# A nanobody against a bacterial tetratricopeptide repeat protein

Target, a tetratricopeptide repeat protein from bacteria: MCPCITDFDGRSGWSRLAAEMTELDDALKQALTLGRAYYLKKEYARAEPYLVQVVEQHQSFADVYNMLGIVYHDQGQYQRAQRAFEAALRINPGYTDAALNLAVLYNDTGKYQAARDVYRQALDHSGAAPGQLDRFVKGKLANMYADLGEVWLSAGLYPEAVREYQRALELCPTFVDIRAKLANAHRDSGARDLAIAEYEEIVRQNPGFIPARLSLGLALQAAGRRDEAVGHWRAVLDLSPGNRSAEMYLKLAGADGAGEGRAP

Starting nanobody, numbered sequentially along the chain: EVQLVESGGGVVQPGGSLRLSCAASGSSIGDSSLAWYRQAPGKQRELVALITVTGRTGSADSVKGRFTISRVNAKDTVYLQMNSLRPEDTALYYCYMGYGRGGVVRQYWGQGTLVTVSS

The two are predicted to dock like this:
């Protein structure tokens, strides 16, 4: 999925930028207006000299530095992007959009702990509760935490991976793809009961999520809960007749025959 | 104290060329943002071209490919080379210089030089 330093923060950024524009003389208002117009069209090479001229004269406009950071990042100039986002945060330490962009930049360049630290510091400074974040920001953060969890998991550090997945699910409890990763991490670390609980929650939220039902059945069977496992594998066949995994698991469990006649 | 003086304006036929100059006195231009603006009769002053301290340039879409801004810091002068002139380029052209450091912002305007493009 796109790990972009995003795109557009039109709502809160728009209001702050409008206030900054009223402080400029008419000449620089034109430069900023044109620079922003090119920026919104994603014509970043065209936007850059206009935005630079604004900050050459006024070094206190955090929103202009944030736009420059996005411009530089799109051009692959990651050190310039980092410095621009850092300037925005020096001007406004609670500028969560700039902190998110800097966090994404650190994540894209492999600086995963720095990514977490910079965003957490900005959130603490702004006083905003995580529940007050809009849905789009929550989704980006959840995926960033999950990416960090994958890094820990690839290193075999299961407690660290689990912690990151749990933080992601605190933001977005209904991201079943992340919950599946949490369940798999518990399974692979030997925490069978925790894995079962997470697979069961996936099935509760999305009863048609076949991979979770298959994995849940395997975990239940390993825990000696055969009849529950069979119920989930039969539900897979109701959703997808001919599913080879469900057929195999039912055969290995001795539950493949019409002679049993049971339904989940 | 700081003065910007434009020159090079005049009357030219469509398709012709002019080079505008703006000489700064009382300050060097080396740390300054520079631009050309124009004002046609009955219209608002509009940005034509700009050049940053480090030499990056931008120009309005209406003049892109026809007008080129440049700076020669050793002469404290900014130029606008205007090619393929059109009647709609007729305007009073103003030099602009901006400086900002340490919370101090200073901006200067020239008196303007008239460019008339007529057949």
């Amino acid at each position: 999925m796109c790990p972009c330093i995003t795109d557009f923060d039109g709502r809160s950024g728009w209001s702050r930028l409008a206030a900054e524009m009223t402080e400029l003389d008419d000449a620089l208002k034109q430069a900023l207006t044109l620079g922003r117009a090119y920026y919104l069209k994603k014509e970043y090479a065209r936007a850059e000299p206009y935005l630079v001229q604004v900050v050459e004269q006024h070094q206190s406009f955090a929103d202009v530095y944030n736009m420059l950071g996005i411009v530089y990042h799109d051009q692959g100039q990651y050190q310039r992007a980092q410095r621009a986002f850092e300037a925005a945060l020096r001007i406004n330490p609670g500028y969560t959009d700039a902190a998110l962009n800097l966090a994404v930049l650190y994540n894209d360049t492999g600086k995963y702990q720095a990514a977490r630290d910079v965003y957490r510091q900005a959130l603490d400074h702004s006083g905003a509760a995580p529940g007050q974040l809009d849905r789009f920001v929550k989704g980006k953060l959840a995926n960033m935490y999950a990416d960090l969890g994958e890094v820990w998991l690839s290193a075999g550090l299961y407690p660290e991976a689990v912690r990151e997945y749990q933080r992601a699910l605190e933001l977005c409890p209904t991201f079943v793809d992340i919950r599946a990763k949490l369940a798999n991490a518990h399974r692979d670390s030997g925490a069978r009961d925790l894995a079962i609980a997470e697979y069961e929650e996936i099935v509760r939220q999305n009863p048609g999520f076949i991979p979770a039902r298959l994995s849940l059945g395997l975990a239940l069977q390993a825990a000696g809960r055969r009849d529950e496992a069979v119920g989930h594998w039969r539900a897979v066949l109701d959703l997808s007749p001919g599913n080879r995994s469900a057929e195999m698991y039912l055969k290995l469990a001795g539950a493949d025959g019409a002679g049993e006649g049971r339904a989940p | 104290e700081v003065q910007l003086v434009e020159s090079g304006g005049g009357v030219v036929q469509p398709g012709g060329s002019l080079r505008l100059s703006c000489a700064a006195s009382g300050s060097s231009i080396g740390d300054s943002s520079l631009a050309w603006y124009r004002q046609a009769p009955g219209k608002q002053r509009e940005l034509v071209a700009l050049i940053t301290v480090t030499g990056r340039t931008g120009s309005a879409d209406s003049v892109k490919g026809r007008f080129t801004i440049s700076r020669v810091n050793a002469k404290d002068t900014v130029y606008l080379q205007m090619n393929s002139l059109r009647p709609e380029d007729t305007a009073l052209y103003y030099c602009y210089m901006g400086y900002g450091r340490g919370g101090v912002v200073r901006q200067y305007w020239g008196q303007g030089t008239l460019v008339t493009v007529s057949s």

Every structure and binding outcome here comes from computation rather than experiment.

## CDR1 and CDR2

Step 1, p.Ser33Lys + p.Gly58Thr + p.Ser59Ala, is predicted to diminish binding sharply. In the starting design, binder Ser33 in CDR1 rests on target Gln53 and hydrogen-bonds to Glu56. In CDR2, Gly58 grazes target Pro49 and Tyr50, and Ser59 makes a backbone hydrogen bond with Tyr50. Lysine might suit the acidic Glu56, but could be too long here. The variant cannot be placed reliably, so its new contacts are unknown and the start remains the running best.

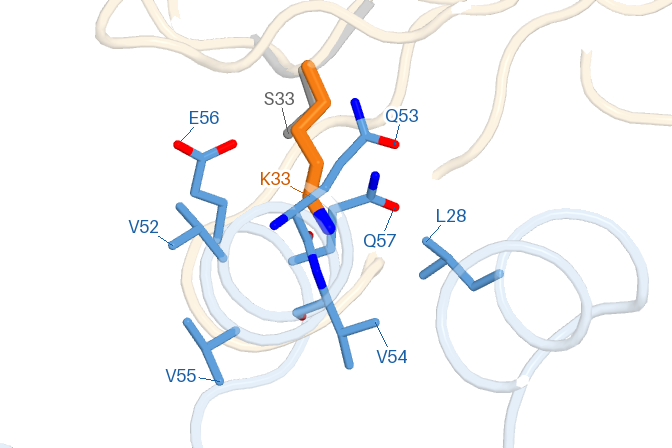
The p.Ser33Lys mutation on the earlier pose, with the old side chain gray, the new one orange and target residues, including Gln53 and Glu56, blue. Here and below, any dashes link polar atoms that lie close in one sampled model; the description keeps to bonds found in a majority of the models.

Step 2 tries p.Ser33Ala + p.Val53Ala, a large predicted loss. Alanine removes the hydroxyl that binder Ser33 offers target Glu56. It also trims binder Val53, which packs against that glutamate and shares a backbone hydrogen bond with it. No dependable complex emerges, perhaps because both mutations loosen the hold on one target residue.

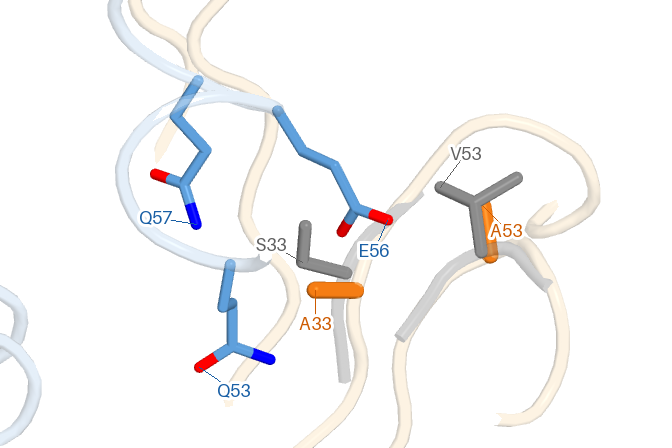
Target Gln53, Glu56 and Gln57 with p.Ser33Ala + p.Val53Ala laid onto the earlier pose.

With p.Arg56Ser + p.Gly58Ser, step 3 underperforms badly in silico. Binder Arg56 in CDR2 forms a salt bridge with target Glu48, which short, neutral serine cannot reproduce. That is a plausible cause, but the binding mode becomes uncertain and the hydroxyl added near target Pro49 and Tyr50 may contribute.

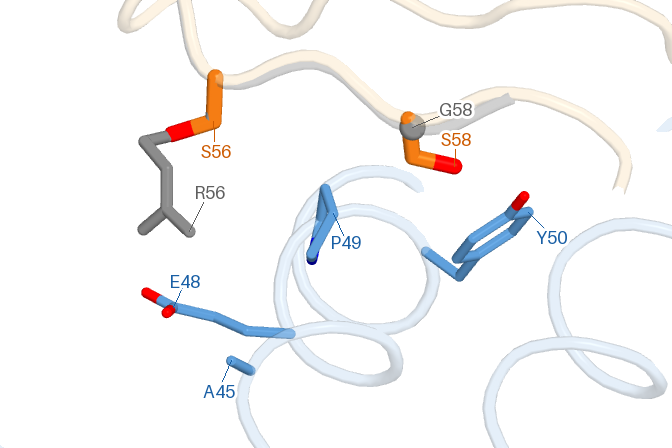
The pair p.Arg56Ser + p.Gly58Ser on the earlier pose, beside target Glu48, Pro49 and Tyr50.

## CDR3 and the target loop at Gln59

Step 4, p.Ser33Thr + p.Ser59Asp + p.Gly100Leu, is expected to reduce affinity greatly. Binder Gly100 in CDR3 makes a backbone hydrogen bond with target Gln59. Glycine allows backbone shapes that leucine disfavors, so that bond may be at risk. Threonine keeps a hydroxyl at binder position 33, while aspartate brings charge near target Tyr50. With no trustworthy pose, their effects cannot be separated.

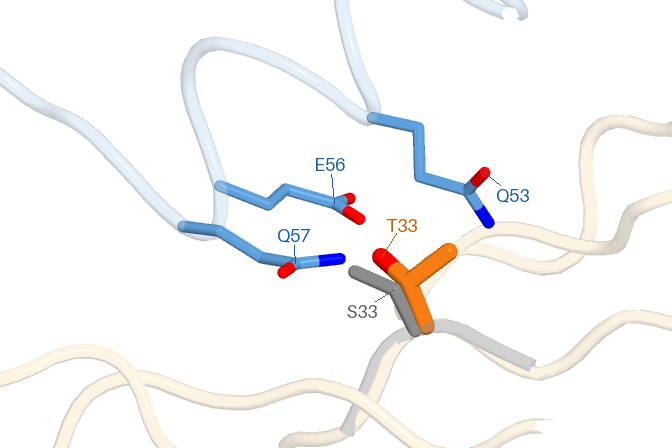
The p.Ser33Thr mutation overlaid on the earlier pose near target Gln53, Glu56 and Gln57.

In step 5, p.Tyr99Ile + p.Gly100Ser is far inferior by the score, and its placement is unresolved. Binder Tyr99 only brushes target Gln57, so little direct contact is at stake there. Even a small serine may disturb the turn that presents Gly100 to target Gln59, or the tyrosine may help shape CDR3.

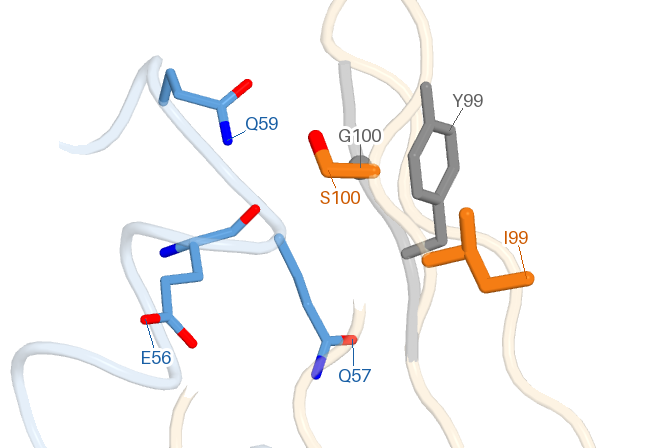
Target Glu56, Gln57 and Gln59 with p.Tyr99Ile + p.Gly100Ser set on the earlier pose.

Step 6 introduces p.Ser33Asp + p.Gly100Asp and gives a steep predicted loss. A carboxylate now replaces the binder hydroxyl that bonded to target Glu56, inviting repulsion between like charges. The second aspartate replaces the glycine beside target Gln59. Both explanations remain inferences, because the variant finds no convincing position.

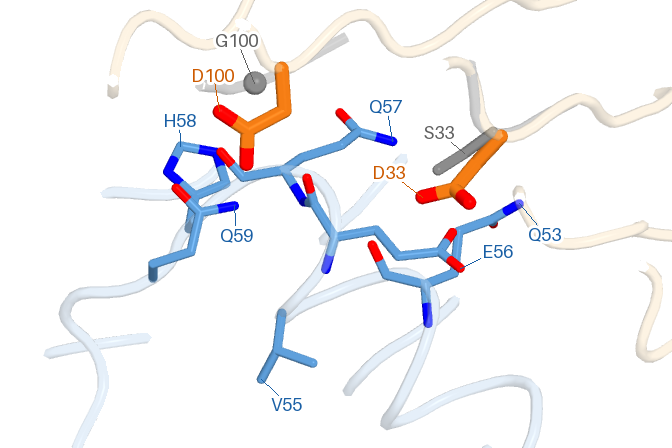
The pair p.Ser33Asp + p.Gly100Asp on the earlier pose, with target Glu56 and Gln59 among the residues drawn.

The mutations of step 7, p.Gly58Ser + p.Ser59Trp + p.Gly100His, are predicted to diminish binding severely. Two rings arrive where small binder residues made backbone hydrogen bonds with target Tyr50 and Gln59. Such bonds need close approach, which bulk could prevent, though the model is too uncertain to show it. The start is still the running best.

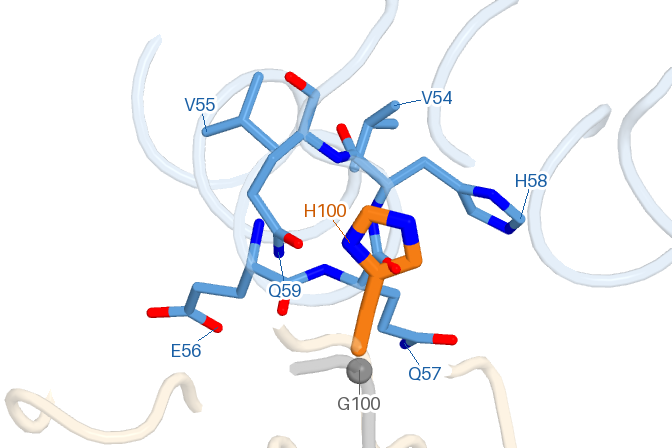
The p.Gly100His mutation placed on the earlier pose beside target Gln57, His58 and Gln59.

## The contacts at target Pro49, Tyr50 and Gln57

Step 8, p.Leu50Asn + p.Gly58Met + p.Gly102Arg, falls far short of the running best in silico. Binder Leu50 in CDR2 lies across target Pro49, Tyr50 and Gln53, and polar asparagine is probably a poor match for the two rings. Methionine adds bulk beside the same patch, and arginine replaces a CDR3 glycine that scarcely reaches target Gln59. No reliable arrangement shows which matters most.

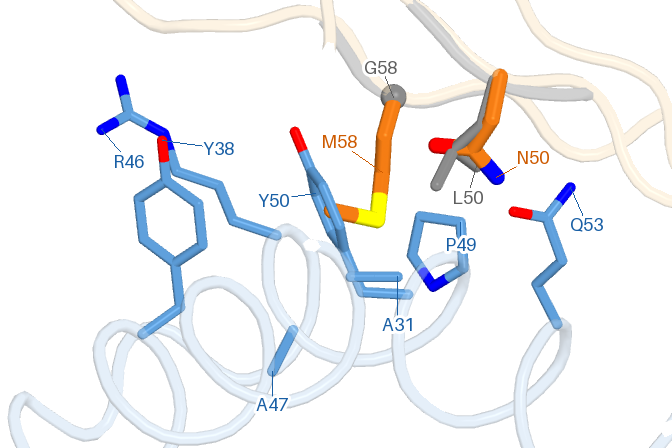
Target Pro49, Tyr50 and Gln53 with p.Leu50Asn + p.Gly58Met laid onto the earlier pose.

For step 9, p.Thr57Lys + p.Gly98Asn, the result is a large predicted loss. Binder Thr57 has only marginal contact with target Pro49, as does Gly98 with target Gln57. These contacts do not explain the outcome, and the variant has no well-defined pose to examine.

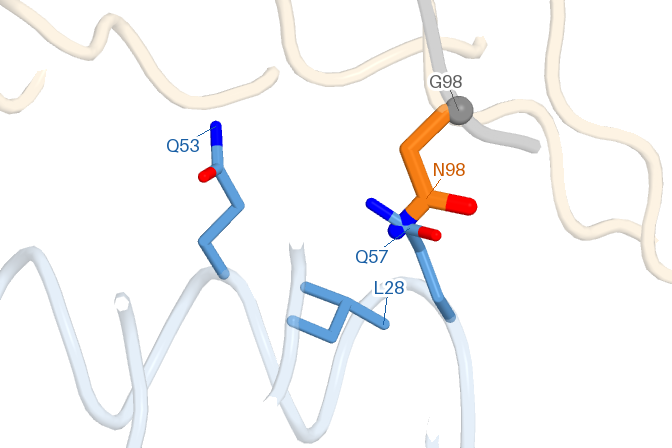
The p.Gly98Asn mutation on the earlier pose near target Leu28, Gln53 and Gln57.

Step 10 combines p.Tyr99Leu + p.Val105Phe and is expected to reduce affinity substantially. Binder Val105 in CDR3 sits against target Gln57 and His58, where a phenyl ring may not fit. The complex is not modelled with confidence, however, and replacing Tyr99, despite its faint contact with target Gln57, could also matter.

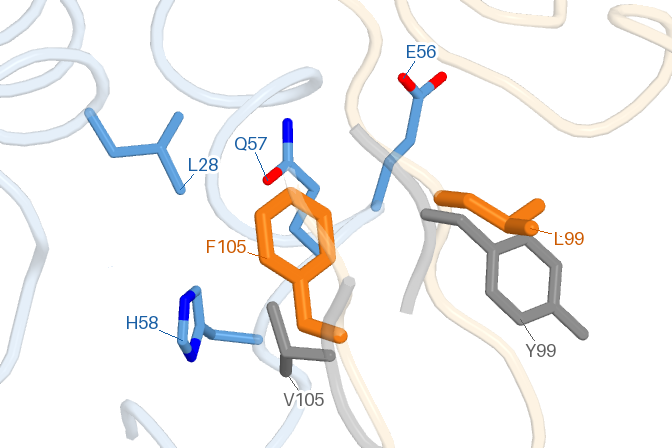
The pair p.Tyr99Leu + p.Val105Phe overlaid on the earlier pose beside target Gln57 and His58.

In step 11, p.Ser33Ile + p.Leu50Tyr + p.Gly100Leu is much inferior by the score. Isoleucine has no hydroxyl for target Glu56, tyrosine may crowd the packing on target Pro49 and Tyr50, and leucine removes the glycine facing target Gln59. Any of these could account for the lack of a credible pose.

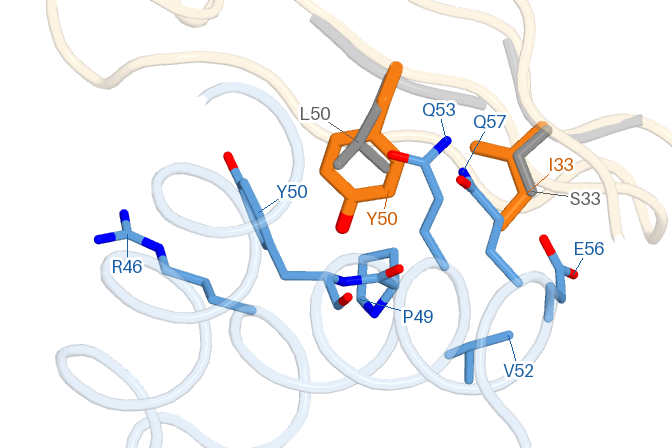
Target Pro49, Tyr50, Gln53 and Glu56 with p.Ser33Ile + p.Leu50Tyr set on the earlier pose.

Step 12, p.Gly58Ala + p.Val105Thr, is predicted to boost binding. Where binder Gly58 hardly reached target Pro49 and Tyr50, alanine now packs against both. Thr105, similar in shape to valine, stays against target His58 and adds a hydrogen bond to the backbone of Gln57. Elsewhere, binder Arg56 gains packing on target Pro49, while binder Gln107 loses its hydrogen bond to target Gln57.

A methyl group seems to fill a small nonpolar gap, and a hydroxyl to satisfy a polar backbone group, though neither is tested alone. Both mutations are carried forward in the new running best.

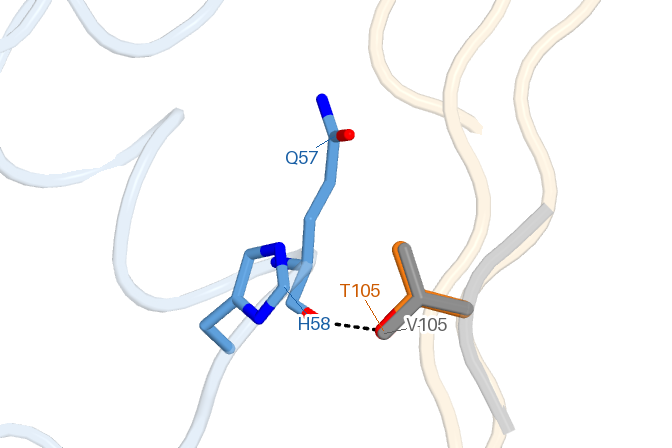
The p.Val105Thr mutation beside target Gln57 and His58.

## Along the target helix, from Pro49 to Gln57

Step 13 adds p.Tyr96Arg + p.Gly98Asn to that design, for a heavy predicted loss. Binder Tyr96 in CDR3 both packs on target Ala27 and hydrogen-bonds to Gln57, and flexible, charged arginine may not manage both jobs. The pose is indeterminate, and p.Gly98Asn also featured in step 9, so it could be responsible instead.

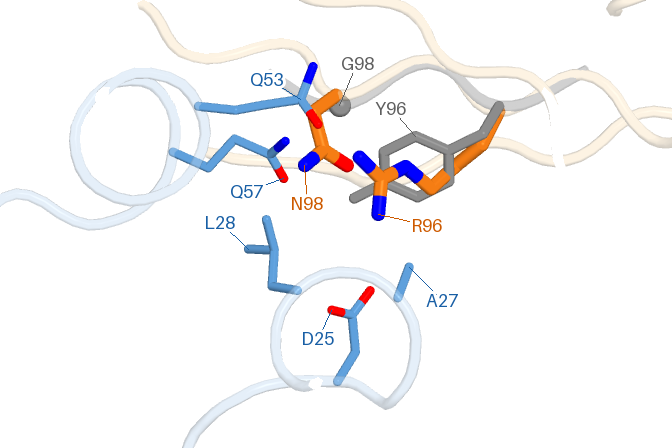
The pair p.Tyr96Arg + p.Gly98Asn on the earlier pose near target Asp25, Ala27 and Gln57.

With p.Thr52Tyr + p.Val53Tyr, step 14 underperforms the running best by a wide margin in silico. Binder Thr52 had packed on target Pro49 and Val52, and binder Val53 on target Glu56. The nanobody now adopts a different pose, with its Tyr52 against target Ala155 and its Tyr53 just skimming Ser154. The shift suggests that the original site cannot accommodate both rings.

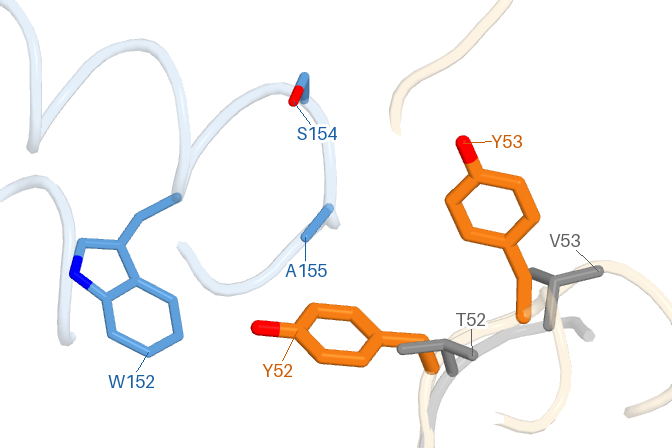
The pair p.Thr52Tyr + p.Val53Tyr near target Trp152, Ser154 and Ala155, with the old binder laid onto the new pose.

Step 15, p.Ala35Ser + p.Val53Ile + p.Thr105Ser, is expected to enhance affinity. Binder Ala35 in CDR1 had little contact with target Gln53, whereas serine hydrogen-bonds to it. Binder Ile53 keeps valine's packing and backbone bond with target Glu56. Ser105 retains the bond to the target Gln57 backbone and exchanges packing on His58 for a hydrogen bond. Binder Ser33 and Tyr96 also gain hydrogen bonds, to target Gln57 and Asp25 respectively.

Small hydroxyl side chains appear to suit this polar surface, although the credit belongs to the three mutations together. All three join the running best.

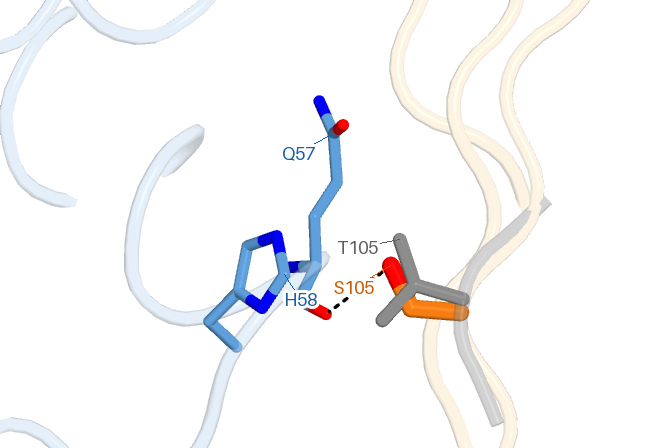
Target Gln57 and His58 with the p.Thr105Ser mutation.

Step 16, p.Leu50Asn + p.Thr52Asn, is predicted to diminish binding markedly. Binder Leu50 and Thr52 together cover target Pro49, Tyr50, Val52 and Gln53. Two amides probably serve this largely nonpolar patch poorly. The variant has no reliable placement, and the running best is unchanged.

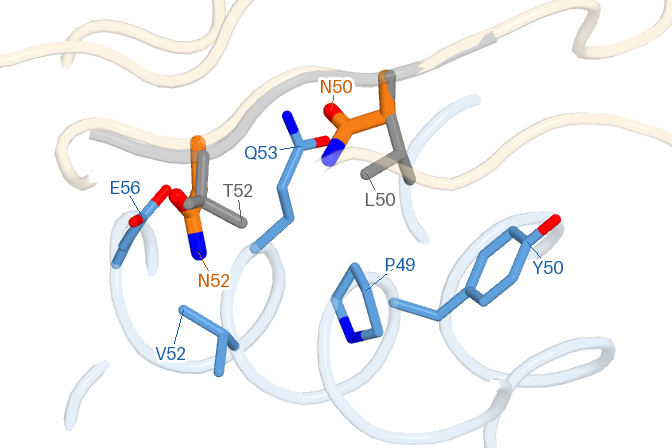
The pair p.Leu50Asn + p.Thr52Asn laid onto the earlier pose beside target Pro49, Tyr50 and Val52.

## The whole interface

The best design overall comes from step 15 and differs from the start by p.Ala35Ser + p.Val53Ile + p.Gly58Ala + p.Val105Ser. It is far superior to the start by the score, with an interface predicted at moderate confidence.

Final sequence: EVQLVESGGGVVQPGGSLRLSCAASGSSIGDSSLSWYRQAPGKQRELVALITITGRTASADSVKGRFTISRVNAKDTVYLQMNSLRPEDTALYYCYMGYGRGGVSRQYWGQGTLVTVSS

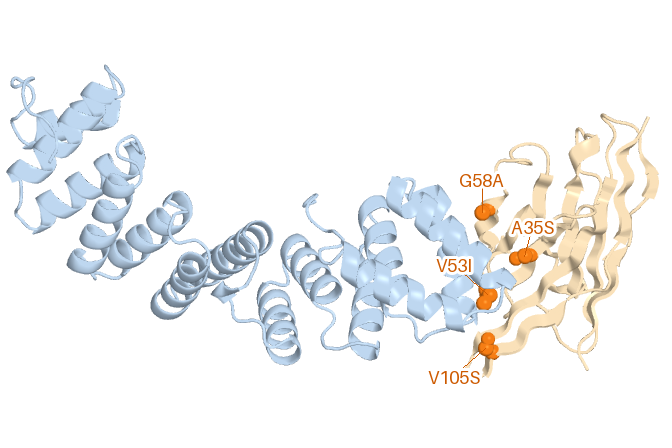
The final complex, with the target pale blue, the binder pale orange and side chains that differ from the start as orange spheres.

## What this target wants from a binder

Over target Pro49, Tyr50 and Val52, the predictions favor compact packing from binder Leu50, Thr52 and Ala58. At position 58, alanine features in a predicted gain, while serine, threonine and methionine appear only in losses. Beside target Glu56, binder position 53 accepts valine or isoleucine.

From target Gln53 to His58, they favor hydroxyls: serine at binder positions 33 and 35, serine or threonine at 105, and Tyr96, which also reaches target Asp25 and Ala27. Binder Ser59 and Gly100 preserve backbone bonds with target Tyr50 and Gln59, and Arg56 pairs with target Glu48.

The framework contributes too, although no step tests it. Binder Tyr37 and Trp109 pack on target Ala27, Arg45 and Leu47 make backbone bonds with target Gln30, and Asp61 engages target Tyr38 and Arg46.

The predictions disfavor replacing binder Ser33, Leu50, Gly98, Tyr99 or Gly100, removing the Arg56 charge, and putting aromatic rings at positions 52, 53, 59 or 105. Since every step changes several residues, these are cautions about combinations. The favored changes are small ones that add a methyl or hydroxyl where the target already lies close.